The target was a DUF7079 family protein.

Target sequence: MGTALSDERREDVWEALSDAFIDNEVHYEFIARRIVGVPVAELKEIFFTEVAPYCGQNLLTVIPPIWAGFDRQRLVENIRAMQARGRRCLLARWRMRCSMAFCRIHFRGIWARIEAELGKKMAAPYAEHSPDG

Starting binder sequence: NDFIDILVRILRENGPDAEFFYAAMQALIDNVERLGLENDPEVVAAMEELFPLFEKMYEQSDPDFERRRRRRRRRRRR

Backbone model:
């Protein structure tokens, strides 16, 4: 399980991944650049279980209000609030599980684009690097 | 649970998109809340089984969602 992320690093990951859910052009290479170094499997879980349930709502509305970018403070506050509600209330936990299941299917293509960019960076020259130097 | 089985079968045979299934699941949860059924072990067990079935049914979901998203953005140009 991904236990290596500091709170600050996880929030940075949340912010980077949230850019995938704006109603505008998405620059997947910039998203990937900000999250390189975190295990891809962990990023995938964070994407589908922490970010997409909140941020995905933007793309599911008739007129998505967020097209320039999610505000970091509001993003962090809302993700944490959703997590807290799921811990305290069975109905909220079910709603979250429903949302996560939906997101894994509905936003799989968005994740695939991020994963592809991450794969390019793992094949990049600094993947050959040794720290002895 | 007969209701969950019927819902899964309808989704499989009719092929509704994930948005329809999501709306149906939300409506189901709303009714469970309205009727106070979240304390019924049979209802809890059925709900716990439904989510893996939902994910499995749509696991093959097509990356076409990105293509649909791009078409929607073009239509909404400002």
């Amino acid at each position: 399980m991904g236990t290596a992320l500091s709170d600050e690093r996880r929030e940075d990951v949340w912010e980077a991944l949230s850019d995938a859910f704006i109603d505008n052009e998405v620059h997947y290479e910039f998203i990937a650049r900000r999250i390189v170094g975190v295990p891809v499997a962990e990023l995938k879980e964070i994407f589908f279980t922490e970010v997409a349930p909140y941020c995905g709502q933007n793309l599911l509305t008739v007129i998505p209000p967020i097209w320039a970018g999610f505000d970091r403070q509001r993003l962090v506050e809302n993700i944490r609030a959703m997590q807290a509600r799921g811990r305290r209330c069975l109905l909220a936990r079910w709603r979250m599980r429903c949302s996560m299941a939906f997101c894994r299917i509905h936003f799989r293509g968005i994740w695939a684009r991020i994963e592809a960019e991450l794969g390019k960076k793992m094949a990049a020259p600094y993947a050959e690097h040794s720290p002895d130097g | 649970n007969d209701f969950i089985d019927i819902l899964v079968r309808i989704l499989r045979e009719n092929g509704p998109d994930a948005e329809f299934f999501y709306a149906a699941m939300q409506a189901l949860i709303d009714n469970v809340e309205r009727l106070g059924l979240e304390n019924d072990p049979e209802v809890v067990a059925a709900m716990e089984e439904l989510f893996p079935l939902f994910e499995k049914m749509y696991e093959q979901s097509d990356p076409d969602f990105e293509r649909r998203r791009r078409r929607r953005r073009r239509r909404r140009r400002r």

All structures and binding effects described here were predicted by computation, and none was measured in a laboratory.

## Variant 1: position 19

Glu19→Gln removed the charge from a residue in the binder's second helix that rested against target Phe102. Predicted binding was essentially unchanged, and the starting design remained the running best. Gln19 only grazed target Leu60, Phe102 and His106. The negative charge was apparently dispensable here.

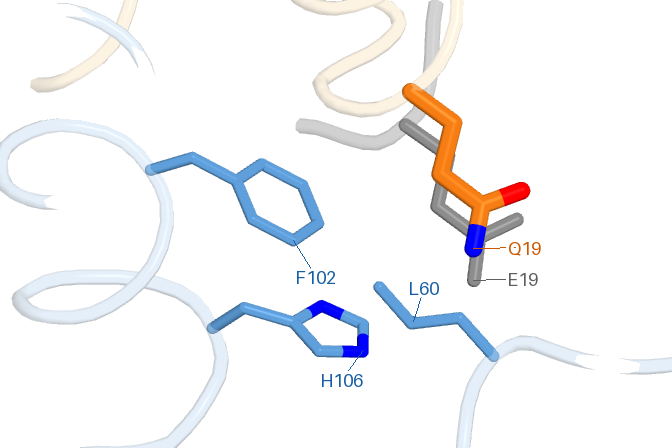
Glu19→Gln beside target Leu60, Phe102 and His106, with the old side chain gray, the new one orange and target residues blue. Each close-up shows one of several predicted models, with close polar atoms joined by dashes; the text goes by what most predictions agree on, which may be fewer bonds.

## Variant 2: positions 38, 59 and 76

This variant combined Glu38→Tyr + Glu59→Phe + Arg76→Tyr. The binder's loop residue Glu38 lay against target Leu91, Glu59 in its third helix brushed target Ile105 and Arg108, and Arg76 in its tail had no lasting contact.

The combination was predicted to impair binding and was dropped. Tyr38 still met target Leu91, Phe59 settled against target Arg104, and Tyr76 stayed free. These contacts did not explain the loss.

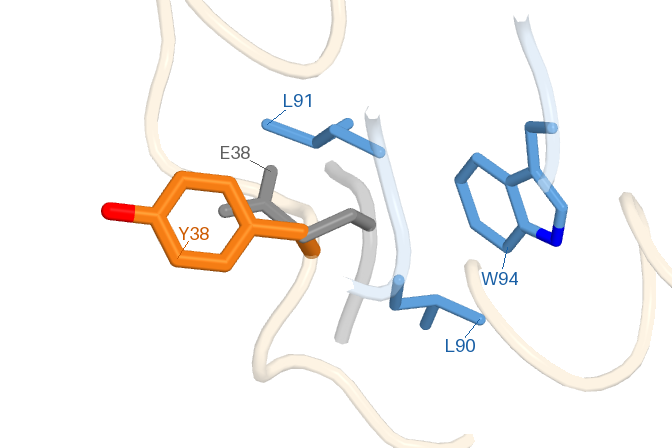
Glu38→Tyr with target Leu90, Leu91 and Trp94.

## Variant 3: positions 18, 65 and 72

The edits were Ala18→Gly + Phe65→Trp + Arg72→Asn. Ala18, in the binder's second helix, sat against target Phe102. In its fourth helix, Phe65 lightly touched target His106, while Arg72 had no stable partner.

Predicted binding was stronger, making this the running best. Gly18 and Asn72 made no persistent contact, and Trp65 only skimmed target Arg108. The binder shifted, its Asp62 gaining a salt bridge to target Arg108 and its Gln26 losing a hydrogen bond to target Arg95. The new seating may have helped, but no single edit could be credited.

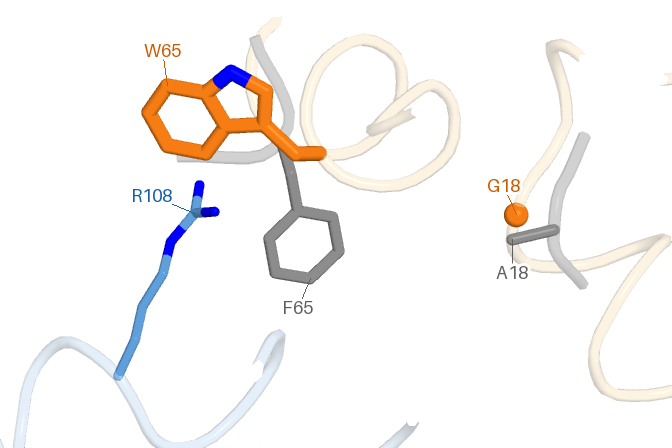
Phe65→Trp and Ala18→Gly with target Arg108, the old binder superimposed on the new pose.

## Variant 4: position 68

Arg68→Leu replaced a charged fourth-helix residue that had no regular contact with the target. The edit left predicted binding about level and was not kept. Leu68 also stayed off the target, which probably explained why its chemistry mattered so little.

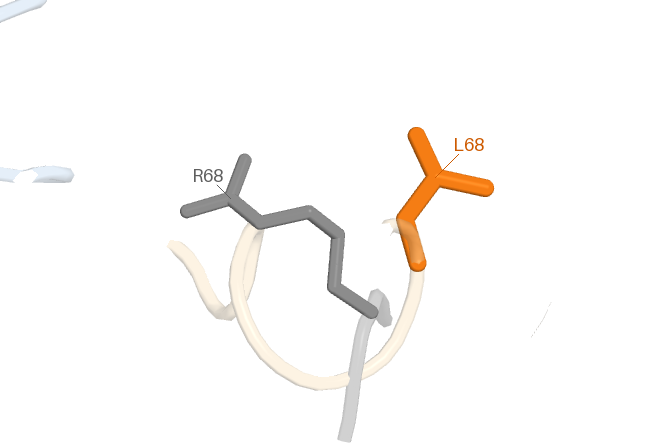
Arg68→Leu, with the old binder overlaid on the new pose and no target residue near enough to draw.

## Variant 5: positions 33 and 51

Glu33→Lys + Phe51→Trp altered the binder's second and third helices. Glu33 had leaned on target Leu91 and formed a salt bridge with target Arg95, while Phe51 nestled against target Trp94, Arg97 and Cys98.

Predicted binding was far weaker, and the pair was discarded. The binder could not be placed reliably, so its new contacts were unknown. Lysine may have repelled target Arg95, or the larger tryptophan ring may have crowded its site; the two effects could not be separated.

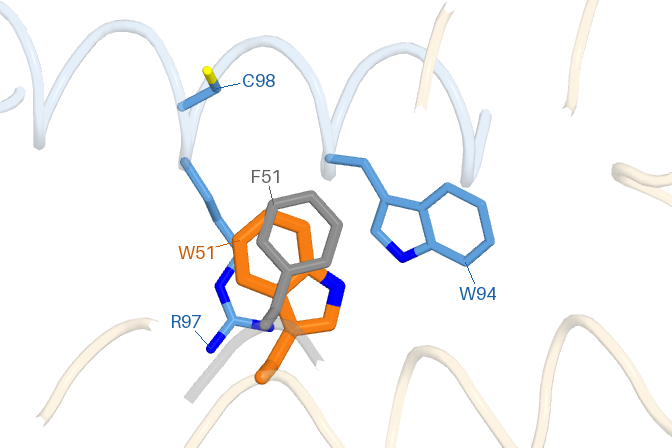
Phe51→Trp with target Trp94, Arg97 and Cys98.

## Variant 6: position 54

Phe54→Ile exchanged a third-helix ring, which lay across target Cys98 and Ala101, for a branched aliphatic side chain. This was predicted to impair binding, so the phenylalanine stayed. Ile54 scarcely reached target Ala101, the binder moved, and its Asp62 lost the salt bridge to target Arg108. Hydrophobicity alone seemed insufficient without the ring's reach and flat face.

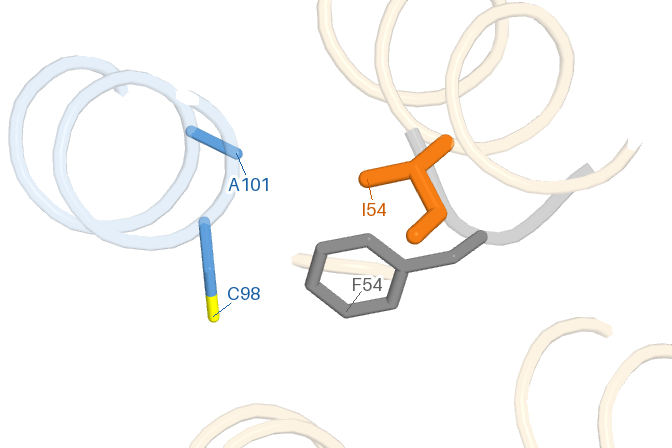
Phe54→Ile with target Cys98 and Ala101.

## Variant 7: positions 51, 58 and 64

Next came Phe51→Met + Tyr58→Leu + Asp64→Met. In the binder's third helix, Phe51 contacted target Trp94, Arg97 and Cys98, and Tyr58 covered target Ala101, Phe102 and Ile105. Binder Asp64, in the fourth helix, was unengaged.

With weaker predicted binding, the variant was set aside. Met51 lost target Trp94, Leu58 kept the tyrosine's partners, and Met64 found none. In a shifted pose, binder Glu19 and Tyr22 reached target Leu60, with Tyr22 also meeting target Ser99, but binder Phe54 and Asp62 parted from target Ala101 and Arg108, respectively. Lost aromatic packing at position 51 was a plausible cause, though not an isolated one.

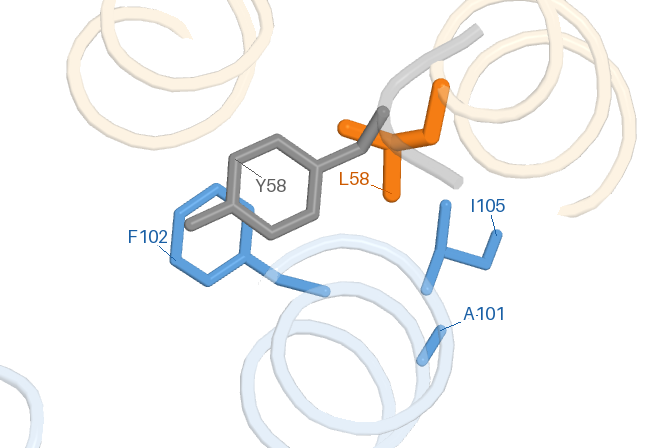
Tyr58→Leu with target Ala101, Phe102 and Ile105, the old binder superimposed on the new pose.

## Variant 8: position 65

Trp65→Phe restored the original fourth-helix residue where tryptophan had been grazing target Arg108. Predicted binding held steady, and the running best retained Trp65. Phe65 made no lasting contact. This suggested that the gain in variant 3 owed more to Ala18→Gly, Arg72→Asn or both than to the tryptophan.

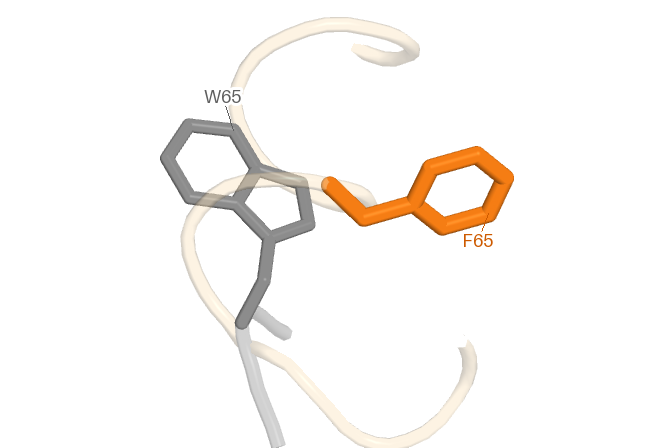
Trp65→Phe, with the old binder overlaid on the new pose and no target residue within drawing range.

## Variant 9: positions 29, 54 and 55

Ile29→Val + Phe54→Asn + Glu55→Val changed both hydrophobic and charged residues. Binder Ile29, in the second helix, pressed against target Trp94 and Arg95. In the third, Phe54 met target Cys98 and Ala101, and Glu55 formed a salt bridge with target Arg97.

These edits were predicted to impair binding severely and were not carried forward. No dependable pose emerged. Shortening the isoleucine, replacing the ring with a polar amide and removing the acid could each have contributed.

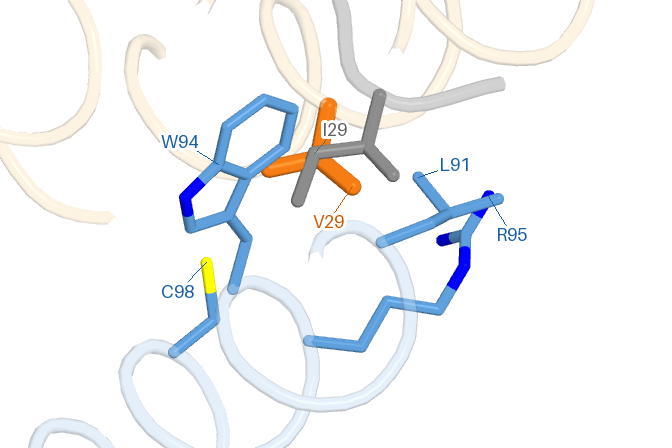
Ile29→Val with target Leu91, Trp94, Arg95 and Cys98.

## Variant 10: positions 38 and 48

Glu38→Ile + Glu48→Leu made two binder acids hydrophobic. Glu38 touched target Leu91 from a loop, while third-helix Glu48 made a hydrogen bond to target Trp94 and a salt bridge to target Arg97.

Predicted binding became much weaker, and the running best stood. The variant's placement was too uncertain to assign contacts. Leucine could not supply those polar interactions, and a β-branched isoleucine may have strained the loop, but either explanation was tentative.

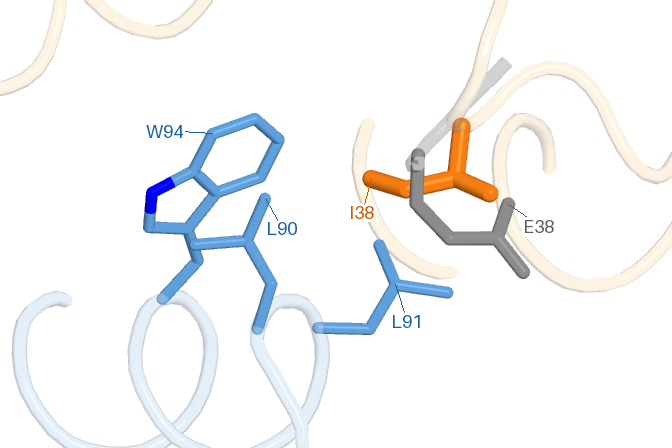
Glu38→Ile with target Leu90, Leu91 and Trp94.

## Variant 11: position 29

Ile29→His put a polar ring in the second helix, where isoleucine had fitted against target Trp94 and Arg95. On its own, this edit was predicted to impair binding greatly, and it was rejected. There was no trustworthy bound arrangement. The target's indole ring and the hydrocarbon part of its arginine probably needed a nonpolar partner with a shape that histidine lacked.

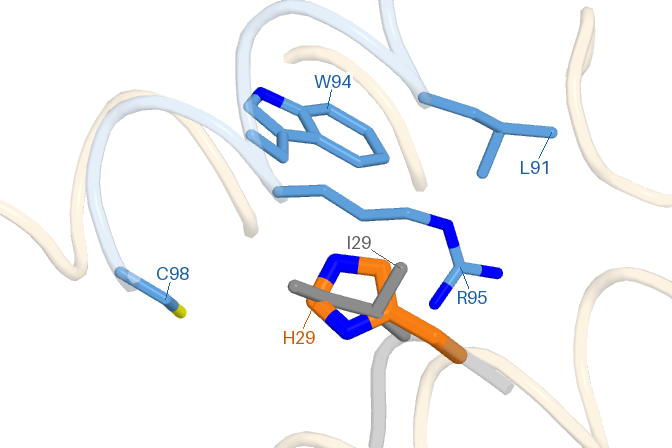
Ile29→His with target Leu91, Trp94, Arg95 and Cys98, the variant superimposed on the earlier design's pose.

## Variant 12: position 58

Tyr58→Ala cut back to a methyl group the third-helix side chain covering target Ala101, Phe102 and Ile105. The edit was predicted to improve binding and entered the running best.

Ala58 sat against target Ala101, Arg104 and Ile105. Binder Gln26 gained contact with target Cys98, while binder Val44 left target Leu90 and binder Asp62 lost its salt bridge to target Arg108. A small side chain may have let the helices fit together more comfortably, outweighing those losses.

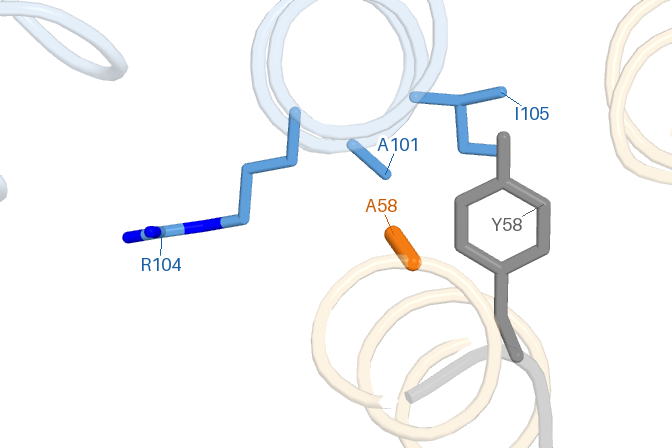
Tyr58→Ala with target Ala101, Arg104 and Ile105, the old binder overlaid on the new pose.

## Variant 13: position 62

Asp62→Gln neutralized a binder loop residue that by then had no consistent partner. Predicted binding hardly changed, so Asp62 remained. Gln62 brushed target Arg108, and binder Pro63 came to rest on the same arginine. These peripheral contacts seemed to add little.

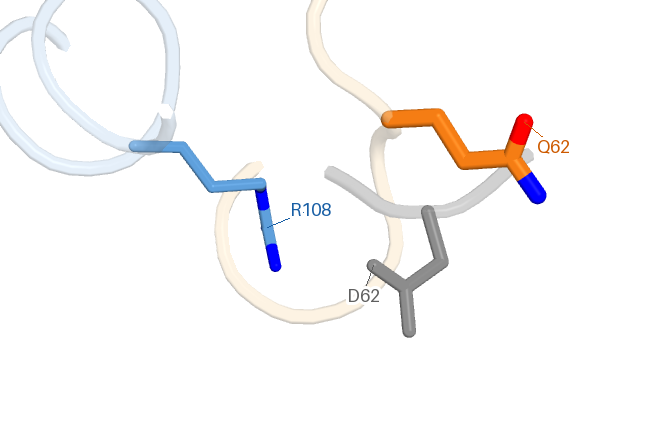
Asp62→Gln with target Arg108, the old binder superimposed on the new pose.

## Variant 14: positions 18 and 43

Gly18→Met + Val43→Ile enlarged residues in the binder's second and third helices. Gly18 had only faint contact with target Ile105, as did Val43 with target Trp94.

Far weaker predicted binding ruled the pair out. Met18 lay against target Ile105, but Ile43 had no stable contact, the pose moved, and binder Gln26 separated from target Cys98. Extra bulk at either position may have displaced the binder, so that the new contact came at the expense of overall fit.

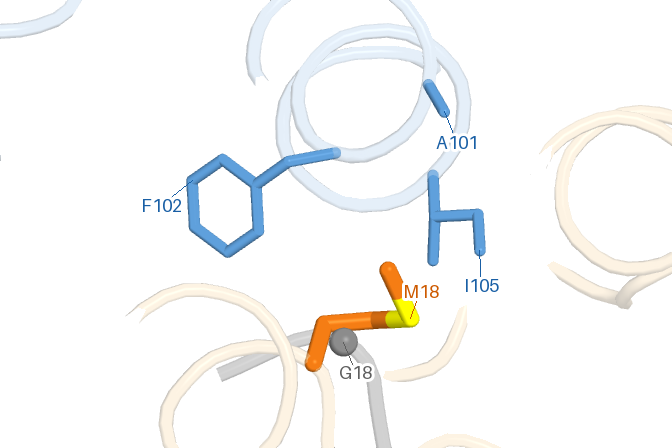
Gly18→Met with target Ala101, Phe102 and Ile105, the old binder overlaid on the new pose.

## Variant 15: positions 58 and 59

Ala58→Gly + Glu59→Arg changed neighbors in the third helix. Ala58 contacted target Ala101, Arg104 and Ile105, and Glu59 just reached target Arg104.

Predicted binding was comparable, and neither edit was adopted. Gly58 only skimmed target Arg104 and Ile105, and Arg59 brought a like charge near that arginine. Binder Phe54 gained target Phe102 and Ile105, while binder Gln26 lost target Cys98. The ring's wider contact may have offset the missing methyl and any repulsion.

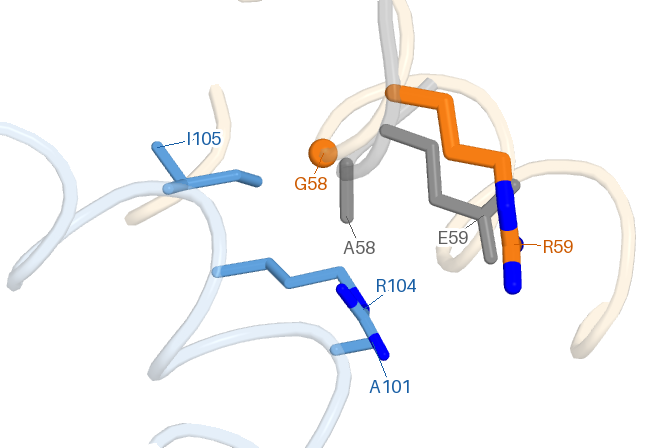
Ala58→Gly + Glu59→Arg with target Ala101, Arg104 and Ile105.

## Variant 16: positions 44 and 48

Val44→Arg + Glu48→Asp also lay in the third helix. Val44 rested on target Trp94, while Glu48 hydrogen-bonded to that tryptophan and formed a salt bridge with target Arg97.

Predicted binding came out stronger, and both edits joined the running best. Arg44 only grazed target Leu90 and Trp94, and Asp48 had no lasting contact. However, binder Glu38 and Val43 closed onto target Trp94, and binder Phe54 onto target Phe102, while binder Gln26 left target Cys98. The benefit may have come indirectly through this repacking. The polar contacts of Glu48 were evidently not essential in this setting.

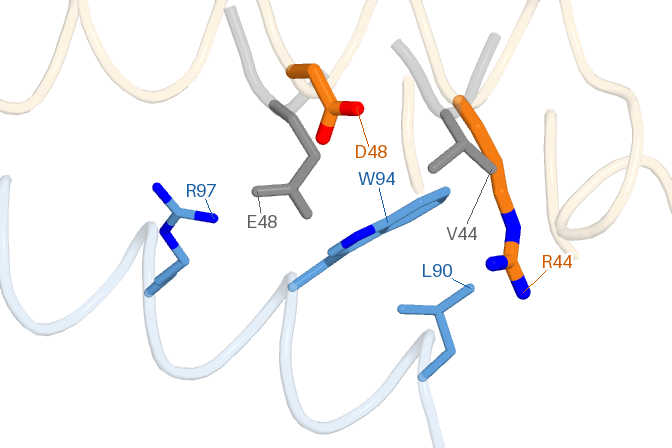
Val44→Arg + Glu48→Asp with target Leu90, Trp94 and Arg97.

## Variant 17: position 16

Pro16→Phe placed an aromatic ring at a binder loop position with no persistent target contact. It made no appreciable difference to predicted binding and was not retained. Phe16 likewise stayed clear of the target. Binder Pro63 met target Arg108, again with little apparent benefit.

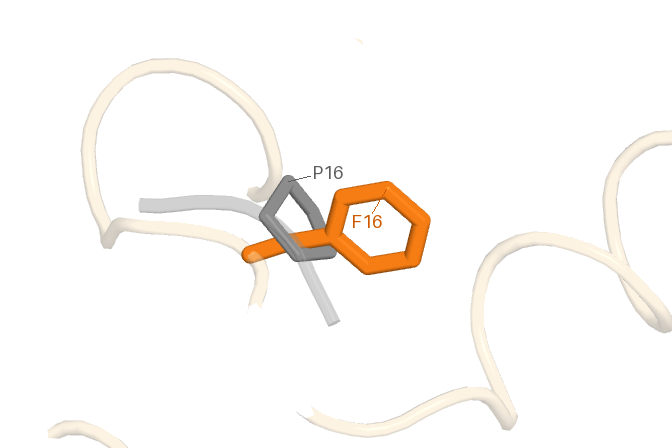
Pro16→Phe, with no target residue close enough to show.

## Variant 18: positions 59 and 71

Glu59→Arg + Arg71→Pro edited residues in the binder's third and fourth helices, neither then steadily touching the target. Predicted binding stayed about the same, leaving the running best in place. The pose shifted, Arg59 lightly touched target Arg104, and Pro71 remained unengaged. Tolerance of a helix-breaking proline suggested that this stretch contributed little to the interface.

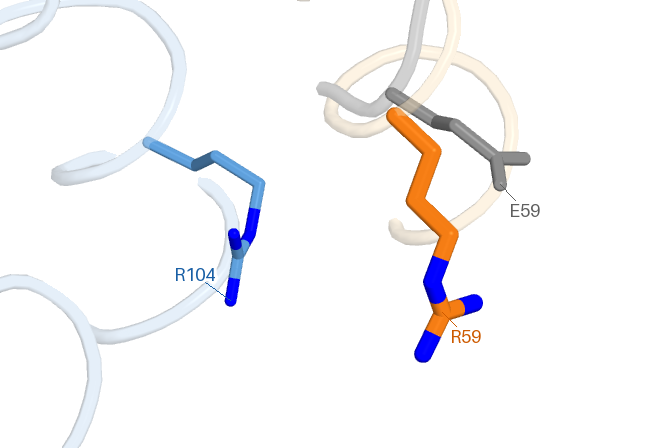
Glu59→Arg with target Arg104.

## The overall best design

Variant 16 was the overall best, with far stronger predicted binding than the starting design and a confidently modelled interface. It carried Ala18→Gly + Val44→Arg + Glu48→Asp + Tyr58→Ala + Phe65→Trp + Arg72→Asn.

Final binder sequence: NDFIDILVRILRENGPDGEFFYAAMQALIDNVERLGLENDPEVRAAMDELFPLFEKMAEQSDPDWERRRRRNRRRRRR

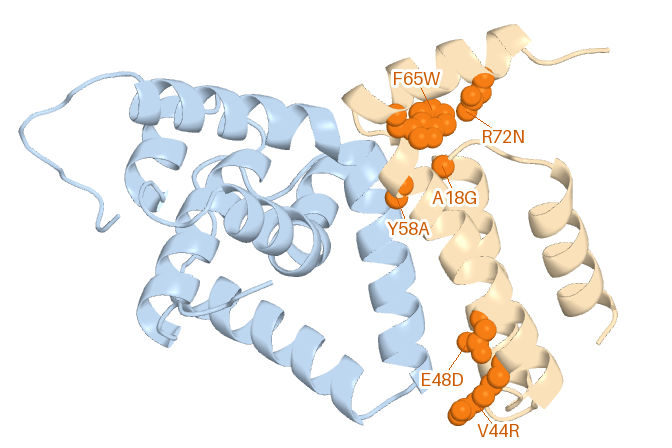
The whole final complex, with the target pale blue, the binder pale orange and side chains that differ from the start as orange spheres.

## What the predictions favored

The predictions favored a hydrophobic face, built from the binder's second and third helices, along the target's helical stretch from Leu90 to Arg108. Binder Ile29, Val43, Met47 and Phe51 gathered around target Trp94, joined by Glu38 from the loop. Binder Tyr22, Met25, Phe51 and Phe54 covered target Cys98, with Tyr22 and Phe54 extending to target Phe102. Binder Met57, Ala58 and Ser61 met target Ile105. Single edits gave the clearest preferences: nonpolar isoleucine over histidine at 29, aromatic phenylalanine over isoleucine at 54, and small alanine over tyrosine at 58.

Acidic residues bordered this face. Binder Asp30 and Glu33 formed salt bridges with target Arg95, binder Glu55 with target Arg97, and binder Asp62 with target Lys44, while binder Glu19 hydrogen-bonded to target His106. Positions 19 and 62 had tolerated glutamine in earlier designs, whereas the acids at 33 and 55 were replaced only in combinations with far weaker predicted binding.

Combined edits also argued, less directly, against adding bulk at 18 and 43, replacing Phe51, or making 38 and 48 hydrophobic together. Edits at binder positions 16, 65, 68 and 71 offered little. Overall, the predictions favored preserving the packing around target Trp94 and Cys98, keeping acids opposite target Arg95 and Arg97, and leaving binder position 58, and probably 18, small.